A glutamate on one strand of the target sits where the antibody's heavy and light chains meet, with loops from both reaching toward it. The target is a bacterial transposase IS204/IS1001/IS1096/IS1165 zinc-finger domain-containing protein, and the binder is an antibody Fv.

Target sequence: MDEFIKELDASLDYLEHEITENEVIIYVASNRKSGSCPYCGCDSMRVHSRYEKSFQDLPIMGKKTKVIIENRKFFCDNPDCTFTTFAERFDFLKQNGKKTKRLIEKIIDISLNTSSIAASRTLKGGIADVGKSTICNLLKKRHTTP

Starting design: VH: QVQLQESGPGLVKPSETLSLTCTVSGFSVTSGHLHWVRQAPGKGLEWLGVIDHLLETEYNTPFTSRLTISVDTSKNQFSLKLSSVTAADTAVYYCARGPHNYFEHWGQGTLVTVSS VL: EIVLTQSPDFQSVTPKEKVTITCRASQSVENELHWYQQKPDQSPKLLIKHASQLQSGIPSRFSGSGSGTDFTLTINSLEAEDAATYYCQQSYGGPLTFGQGTKLEIK

Modelled complex:
Amino acid sequence: MDEFIKELDASLDYLEHEITENEVIIYVASNRKSGSCPYCGCDSMRVHSRYEKSFQDLPIMGKKTKVIIENRKFFCDNPDCTFTTFAERFDFLKQNGKKTKRLIEKIIDISLNTSSIAASRTLKGGIADVGKSTICNLLKKRHTTP
Amino acid sequence: QVQLQESGPGLVKPSETLSLTCTVSGFSVTSGHLHWVRQAPGKGLEWLGVIDHLLETEYNTPFTSRLTISVDTSKNQFSLKLSSVTAADTAVYYCARGPHNYFEHWGQGTLVTVSS
Amino acid sequence: EIVLTQSPDFQSVTPKEKVTITCRASQSVENELHWYQQKPDQSPKLLIKHASQLQSGIPSRFSGSGSGTDFTLTINSLEAEDAATYYCQQSYGGPLTFGQGTKLEIK
């Protein structure tokens, strides 16, 4: 299981999982000793708070995958920074995103050349929980100039 | 199949060190967060501290100078040492585990009495 | 330190009734609020995690709701074995803290 998590991001450690009828729930935590402030670039080891957040990833063995991470906020130790705290970030997930980037790419791939209602039904059948309005918005963004 | 079992002396003299061990089976002590929680007779639950999957510790504020939590990976055990005990440290001591900072699995608890 | 205040401290209840226990946090804990049941001379048992997620193996008559500072544990159609002390616990910030407990007894 840890090897599967490392394919998403090498900075994540697998802790445990649950298997239900329709999904796999995987608990992870960061293995980084510090966070880098995205605003000023300074590193910090001073944890302000911890919180769980969840996101969806590509399915495992035919089941939808939910990942639950204990995320951290750090104090920014740079007195010149306009931000006093920052959340730990990961490349696989947009800020406040609920789906990994690789899952979003797969949703778009499946949704091309079909209706958003039909794509939503197909995806909910074992790939991801995603509604027609979310699919429409993802396809709209794809049509914008790079 | 996850099980936790506390062991250690039930009686400790004032000013001495309380030492408890939690034996874990069904998972590795490095897979998740390992906590000590206590409950004085007739009172509520009090979190003492945690050792995480990176073997880093966090202790509740009143205990930062007296509490040590450590791991023995070869025995799949983690331990509590609380120095300079008083009668106020009389309690049932629980070890507990979860993937994160809530407690899915608990030991049975062991009563430790601090008395002359 | 985040203080959790439960209400009521004690409640005597009739079987089959709906029971509601509240937990109020001194600051927002988002959804990082968990509920435990402790029967006399037993270890606590996790009932609800993340405010509303029922733990595996827990009867469906237990449910949780709320976010931020105000949380509720609900027992629909109370059974005799539900006589216990109930605790809320937050995992949002260190140190981790528990509510003072709510004791339920059967009439």

All structures here are predicted, and the binding outcomes are computed from them, not measured. Binder residues are marked HC (heavy chain) or LC (light chain); unmarked residues are the target's. Numbering runs sequentially along each chain.

## Candidate 1

How would HC N101T change the interaction with the target?

Result: It is predicted to weaken it. In CDR-H3, HC Asn101 hydrogen-bonds to Glu70, whereas threonine only grazes Glu52 and Glu70, perhaps lacking the reach. Contacts also shift elsewhere, with the salt bridge to Arg50 passing from HC Glu58 to HC Asp52. The starting design stays.

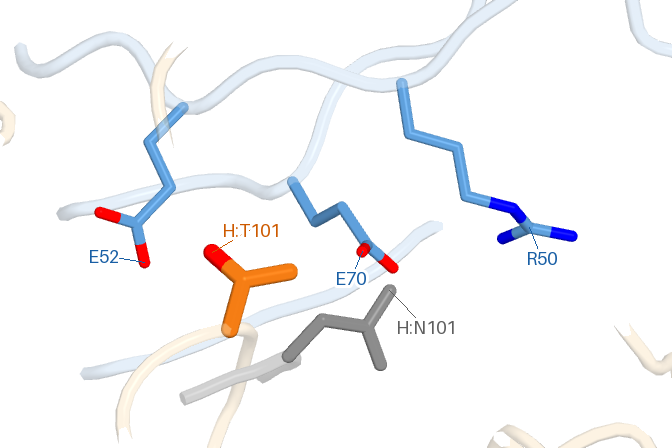
HC N101T beside target Arg50, Glu52 and Glu70, with the old side chain gray, the new one orange and target residues blue. Dashes in these pictures mark polar contacts in a single prediction; the text goes by what most predictions agree on, which may be fewer bonds.

## Candidate 2

HC H100K would impair recognition of the target. True?

Result: True, predicted recognition is severely impaired. HC His100 in CDR-H3 lies against Tyr27, Glu52, Ile68, Ile69 and Glu70, and hydrogen-bonds to Glu52 and the Val28 backbone. With lysine, the complex cannot be modelled reliably. A flexible, charged chain may be a poor replacement for a ring in this partly hydrophobic spot. Histidine stays.

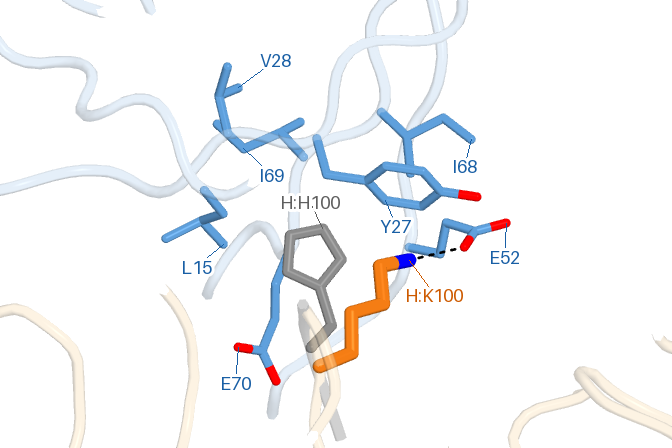
HC H100K among target Tyr27, Val28, Glu52, Ile68, Ile69 and Glu70.

## Candidate 3

Tighter or looser binding after HC H53M with HC E58D?

Result: Much looser, by prediction. In CDR-H2, HC His53 rests on Asp13 and Leu15 and hydrogen-bonds to the Ser30 backbone, while HC Glu58 forms a salt bridge with Arg50. The variant's placement is too uncertain to show new contacts, and neither substitution can be blamed alone. Both are dropped.

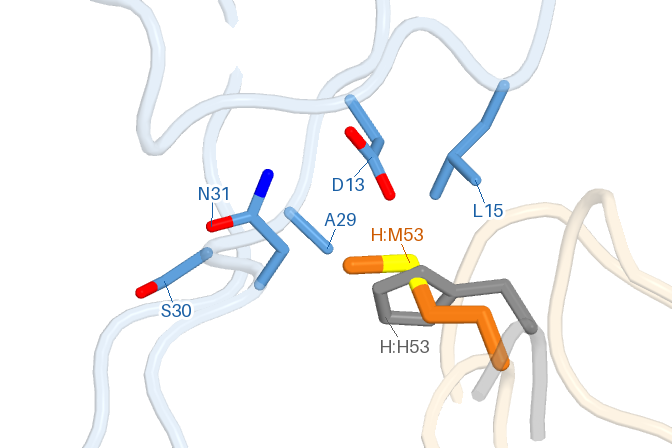
HC H53M near target Asp13, Leu15, Ala29 and Ser30.

## Candidate 4

Which word fits the LC E32N variant's binding: stronger or weaker?

Result: Neither; it is modelled as about equal. LC Glu32 in CDR-L1 touches Tyr51 and Glu52 and hydrogen-bonds to the Glu52 backbone, but brings like charges together. Asparagine keeps only the Tyr51 contact, so relief from repulsion may offset the lost bond. It is not carried forward.

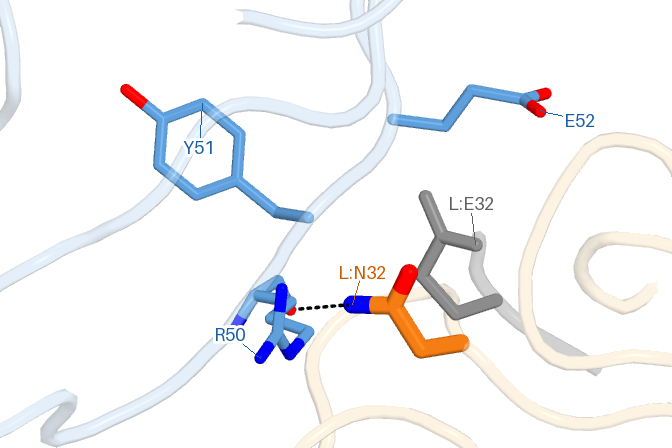
LC E32N beside target Arg50, Tyr51 and Glu52.

## Candidate 5

Up, down or flat: how does LC E32T affect binding?

Result: Flat, as computed. Threonine also stays against Tyr51 while giving up both the backbone bond and the charge conflict at Glu52. The position seems to accept different polar side chains. The starting design remains the best design so far.

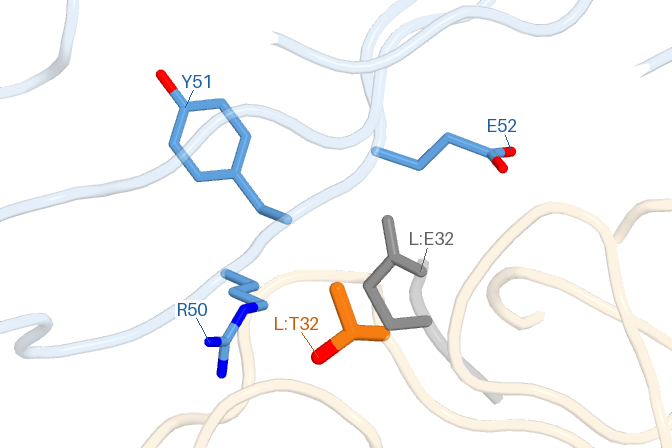
LC E32T beside target Arg50, Tyr51 and Glu52.

## Candidate 6

How would HC S31N with LC E30F change the interaction?

Result: The pair is predicted to strengthen it. In CDR-H1, HC Asn31 settles against Leu15, which serine only brushes. In CDR-L1, LC Glu30 skims Tyr51, and its phenylalanine replacement makes no lasting target contact. LC Tyr92 also gains a hydrogen bond to Ser49. This comparison cannot divide the credit, and both substitutions are carried forward.

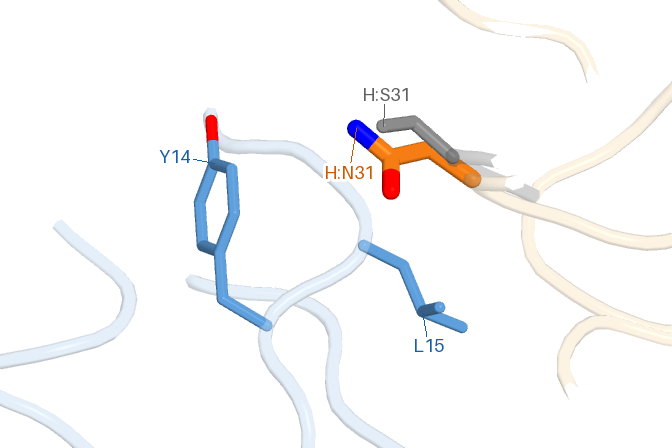
HC S31N beside target Tyr14 and Leu15.

## Candidate 7

HC H100N would impair recognition of the target. True?

Result: True, modelled recognition falls sharply. In the best design so far, HC His100 hydrogen-bonds to Glu52 and the backbones of Val28 and Glu70. Asparagine loses these bonds and the packing against Glu52, Ile68 and Ile69, touching only Glu70. It is probably too small to fill the space, and is discarded.

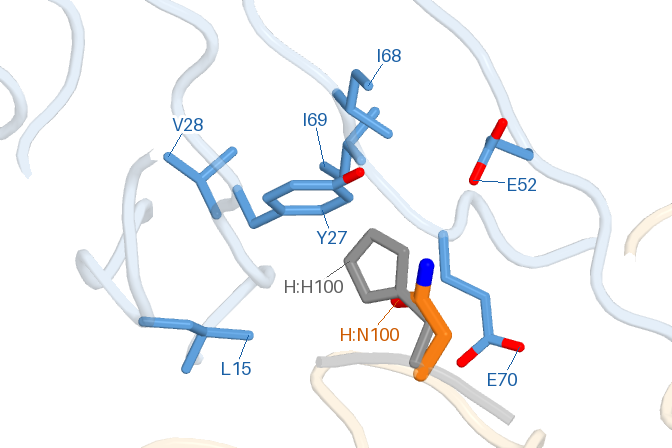
HC H100N among target Val28, Glu52, Ile68, Ile69 and Glu70.

## Candidate 8

Tighter or looser binding after HC H100F?

Result: Tighter, by prediction. Phenylalanine forgoes histidine's hydrogen bonds but keeps its packing against Glu52, Ile68, Ile69 and Glu70, and also reaches Leu15 and Tyr27. The gain comes despite losing the HC Glu58 salt bridge to Arg50 and the HC Asn101 backbone bond to Glu70. Filling this pocket with a ring appears to matter more than hydrogen bonding within it. HC Phe100 is kept.

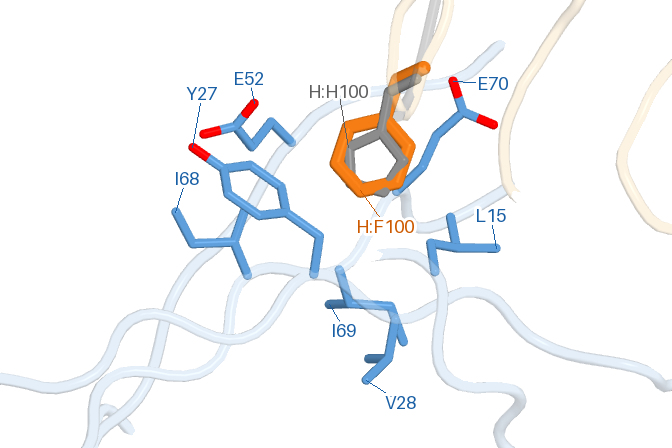
HC H100F among target Leu15, Tyr27, Glu52, Ile68, Ile69 and Glu70.

## Candidate 9

Which word fits the LC H50Y variant's binding: stronger or weaker?

Result: Weaker, by a large predicted margin. LC His50 in CDR-L2 hydrogen-bonds to Glu52. Tyrosine still leans on that glutamate but bonds to Glu70 instead. Meanwhile, HC Phe100 loses contact with Glu52, and LC Glu32 comes near the like-charged Glu70. The longer side chain may disturb this acidic junction, and histidine stays.

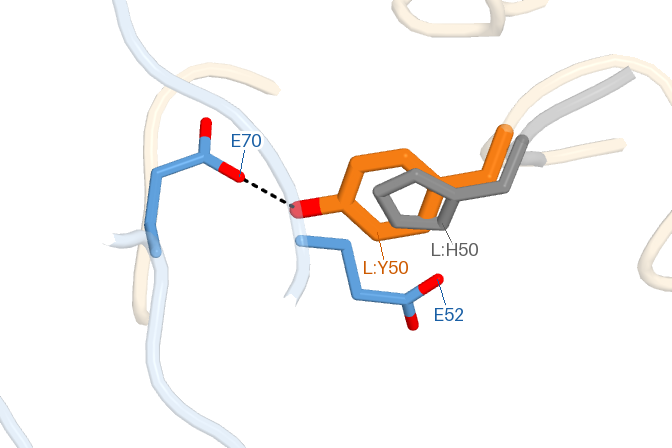
LC H50Y beside target Glu52 and Glu70.

## Candidate 10

Up, down or flat: how does HC L54W with HC N101R affect binding?

Result: Far down, as computed. In CDR-H2, tryptophan trades leucine's contact with target Asn31 for packing against Arg72 and a bond to the Ser30 backbone. HC Asn101 now only brushes Arg50 and Glu70, and arginine merely grazes Glu70, without a salt bridge. HC Glu56 loses its bridge to Lys33, and LC Tyr92 its bonds to Ser49 and Arg50. Added bulk at either position may shift the fit. Neither substitution is kept.

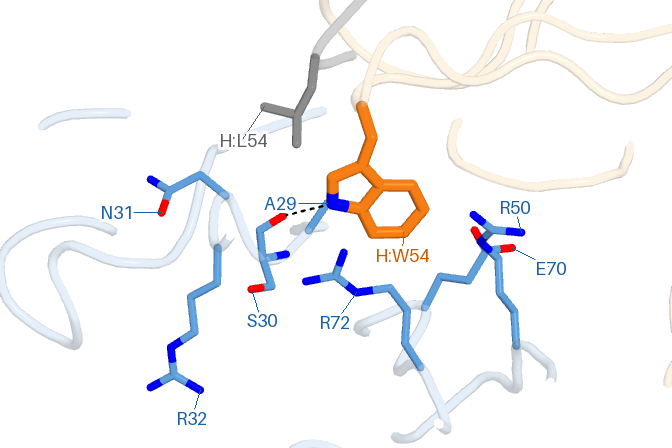
HC L54W near target Ser30, Asn31 and Arg72.

## Candidate 11

How would LC G93Y change the interaction with the target?

Result: It is expected to strengthen it. LC Gly93 in CDR-L3 has no side chain and scarcely reaches His48. Tyrosine lies against His48 and Ser49, and neighbouring LC Tyr92 gains contact with Tyr51. Covering more of this strand plausibly explains the improvement. LC Tyr93 joins the best design so far.

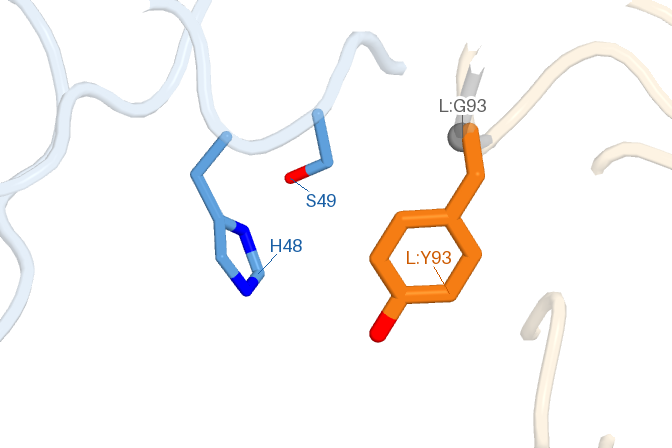
LC G93Y beside target His48 and Ser49.

## Candidate 12

HC N31S with HC F100Y would impair recognition of the target. True?

Result: Not true; predicted recognition stays steady. Serine maintains asparagine's contact with Leu15. Tyrosine keeps phenylalanine's packing except at Glu52 and adds hydrogen bonds to the Val28 and Ile68 backbones, while HC Tyr102 loses its bond to Glu52. Gains and losses may cancel, and the pair is not adopted.

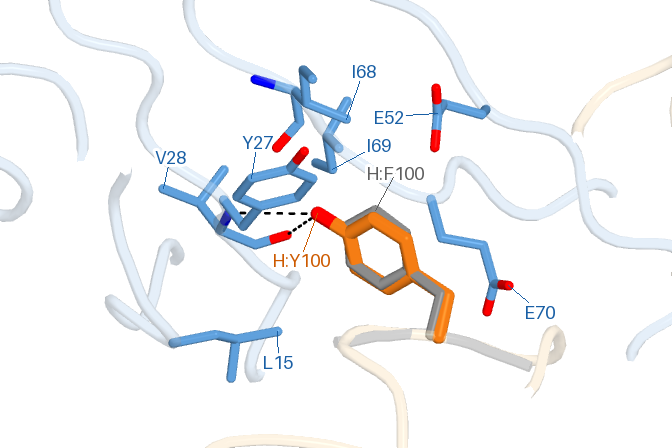
HC F100Y among target Leu15, Tyr27, Val28, Glu52 and Ile68.

## Candidate 13

Tighter or looser binding after HC H53V with LC Y92Q?

Result: Much looser, as modelled. Valine gives up histidine's Asp13 contact and Ser30 backbone bond, and only skims Leu15 and Ala29. Glutamine retains tyrosine's Ser49 packing and main-chain bond with Arg50, but loses the Ser49 hydrogen bond and Tyr51 contact. HC Phe100 and HC Tyr102 also let go of Glu52. Removing either ring could be responsible, and both substitutions are dropped.

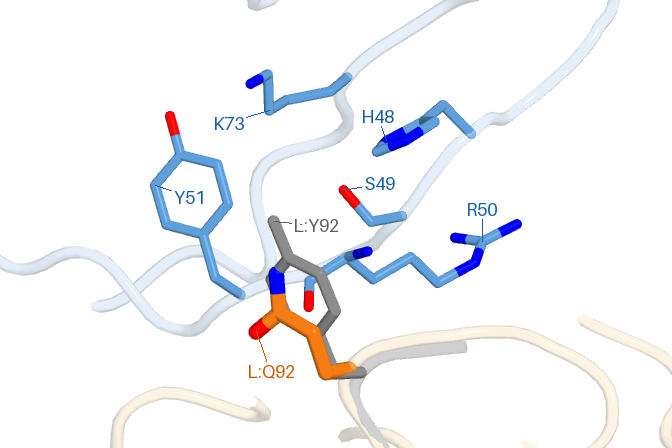
LC Y92Q beside target Ser49, Arg50 and Tyr51.

## Candidate 14

Which word fits the HC N31S variant's binding: stronger or weaker?

Result: Neither; it is predicted to be about equal. Serine rests on Leu15 as asparagine does, although LC His50 loses its bond to Glu52. This hints that LC E30F contributed to the gain in candidate 6, but the surrounding design has changed, and no direct contact explains such an effect. HC Asn31 stays.

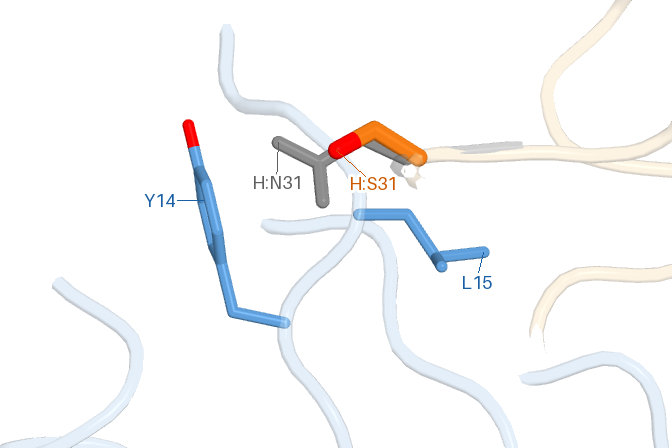
HC N31S beside target Tyr14 and Leu15.

## What does this target want from a binder?

The best design overall is candidate 11, which carries HC S31N, HC H100F, LC E30F and LC G93Y and is predicted to bind far better than the start.

Its sequence: VH: QVQLQESGPGLVKPSETLSLTCTVSGFSVTNGHLHWVRQAPGKGLEWLGVIDHLLETEYNTPFTSRLTISVDTSKNQFSLKLSSVTAADTAVYYCARGPFNYFEHWGQGTLVTVSS VL: EIVLTQSPDFQSVTPKEKVTITCRASQSVFNELHWYQQKPDQSPKLLIKHASQLQSGIPSRFSGSGSGTDFTLTINSLEAEDAATYYCQQSYYGPLTFGQGTKLEIK

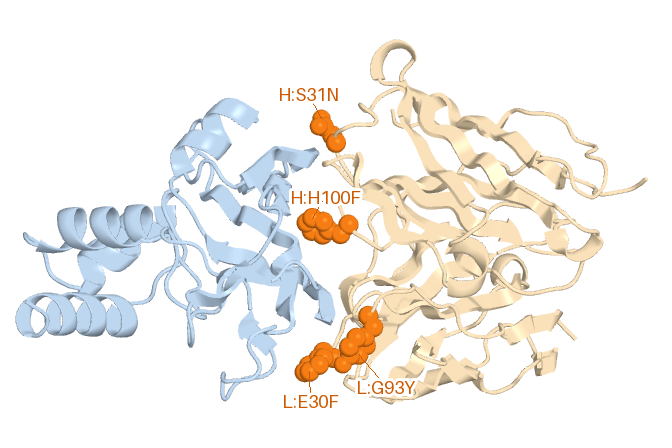
The final complex, with the target pale blue, the binder pale orange and side chains that differ from the start as orange spheres.

The predictions favor an aromatic ring at HC 100, in the pocket lined by Leu15, Tyr27, Ile68, Ile69 and Glu70. Phenylalanine outperforms histidine, tyrosine appears comparable to phenylalanine, and lysine and asparagine do far worse. They also favor tyrosine over glycine at LC 93, which joins LC Tyr92 in covering the strand from His48 to Tyr51.

Around this core, the favored design holds Glu52 with hydrogen bonds from LC His50 and HC Tyr102, and the Ser30 backbone with HC His53. HC Pro99 rests on Glu16 and Tyr27, while salt bridges link HC Glu56 to Lys33 and HC Arg97 to Glu16. Small polar side chains appear acceptable at HC 31 and LC 32.

The predictions argue against tyrosine at LC 50 and threonine at HC 101. They also disfavor HC H53M with HC E58D, HC L54W with HC N101R, and HC H53V with LC Y92Q, though these are judged only as pairs. Overall, they favor rings that fill the pocket and cover the adjoining strand while leaving the surrounding polar contacts largely in place.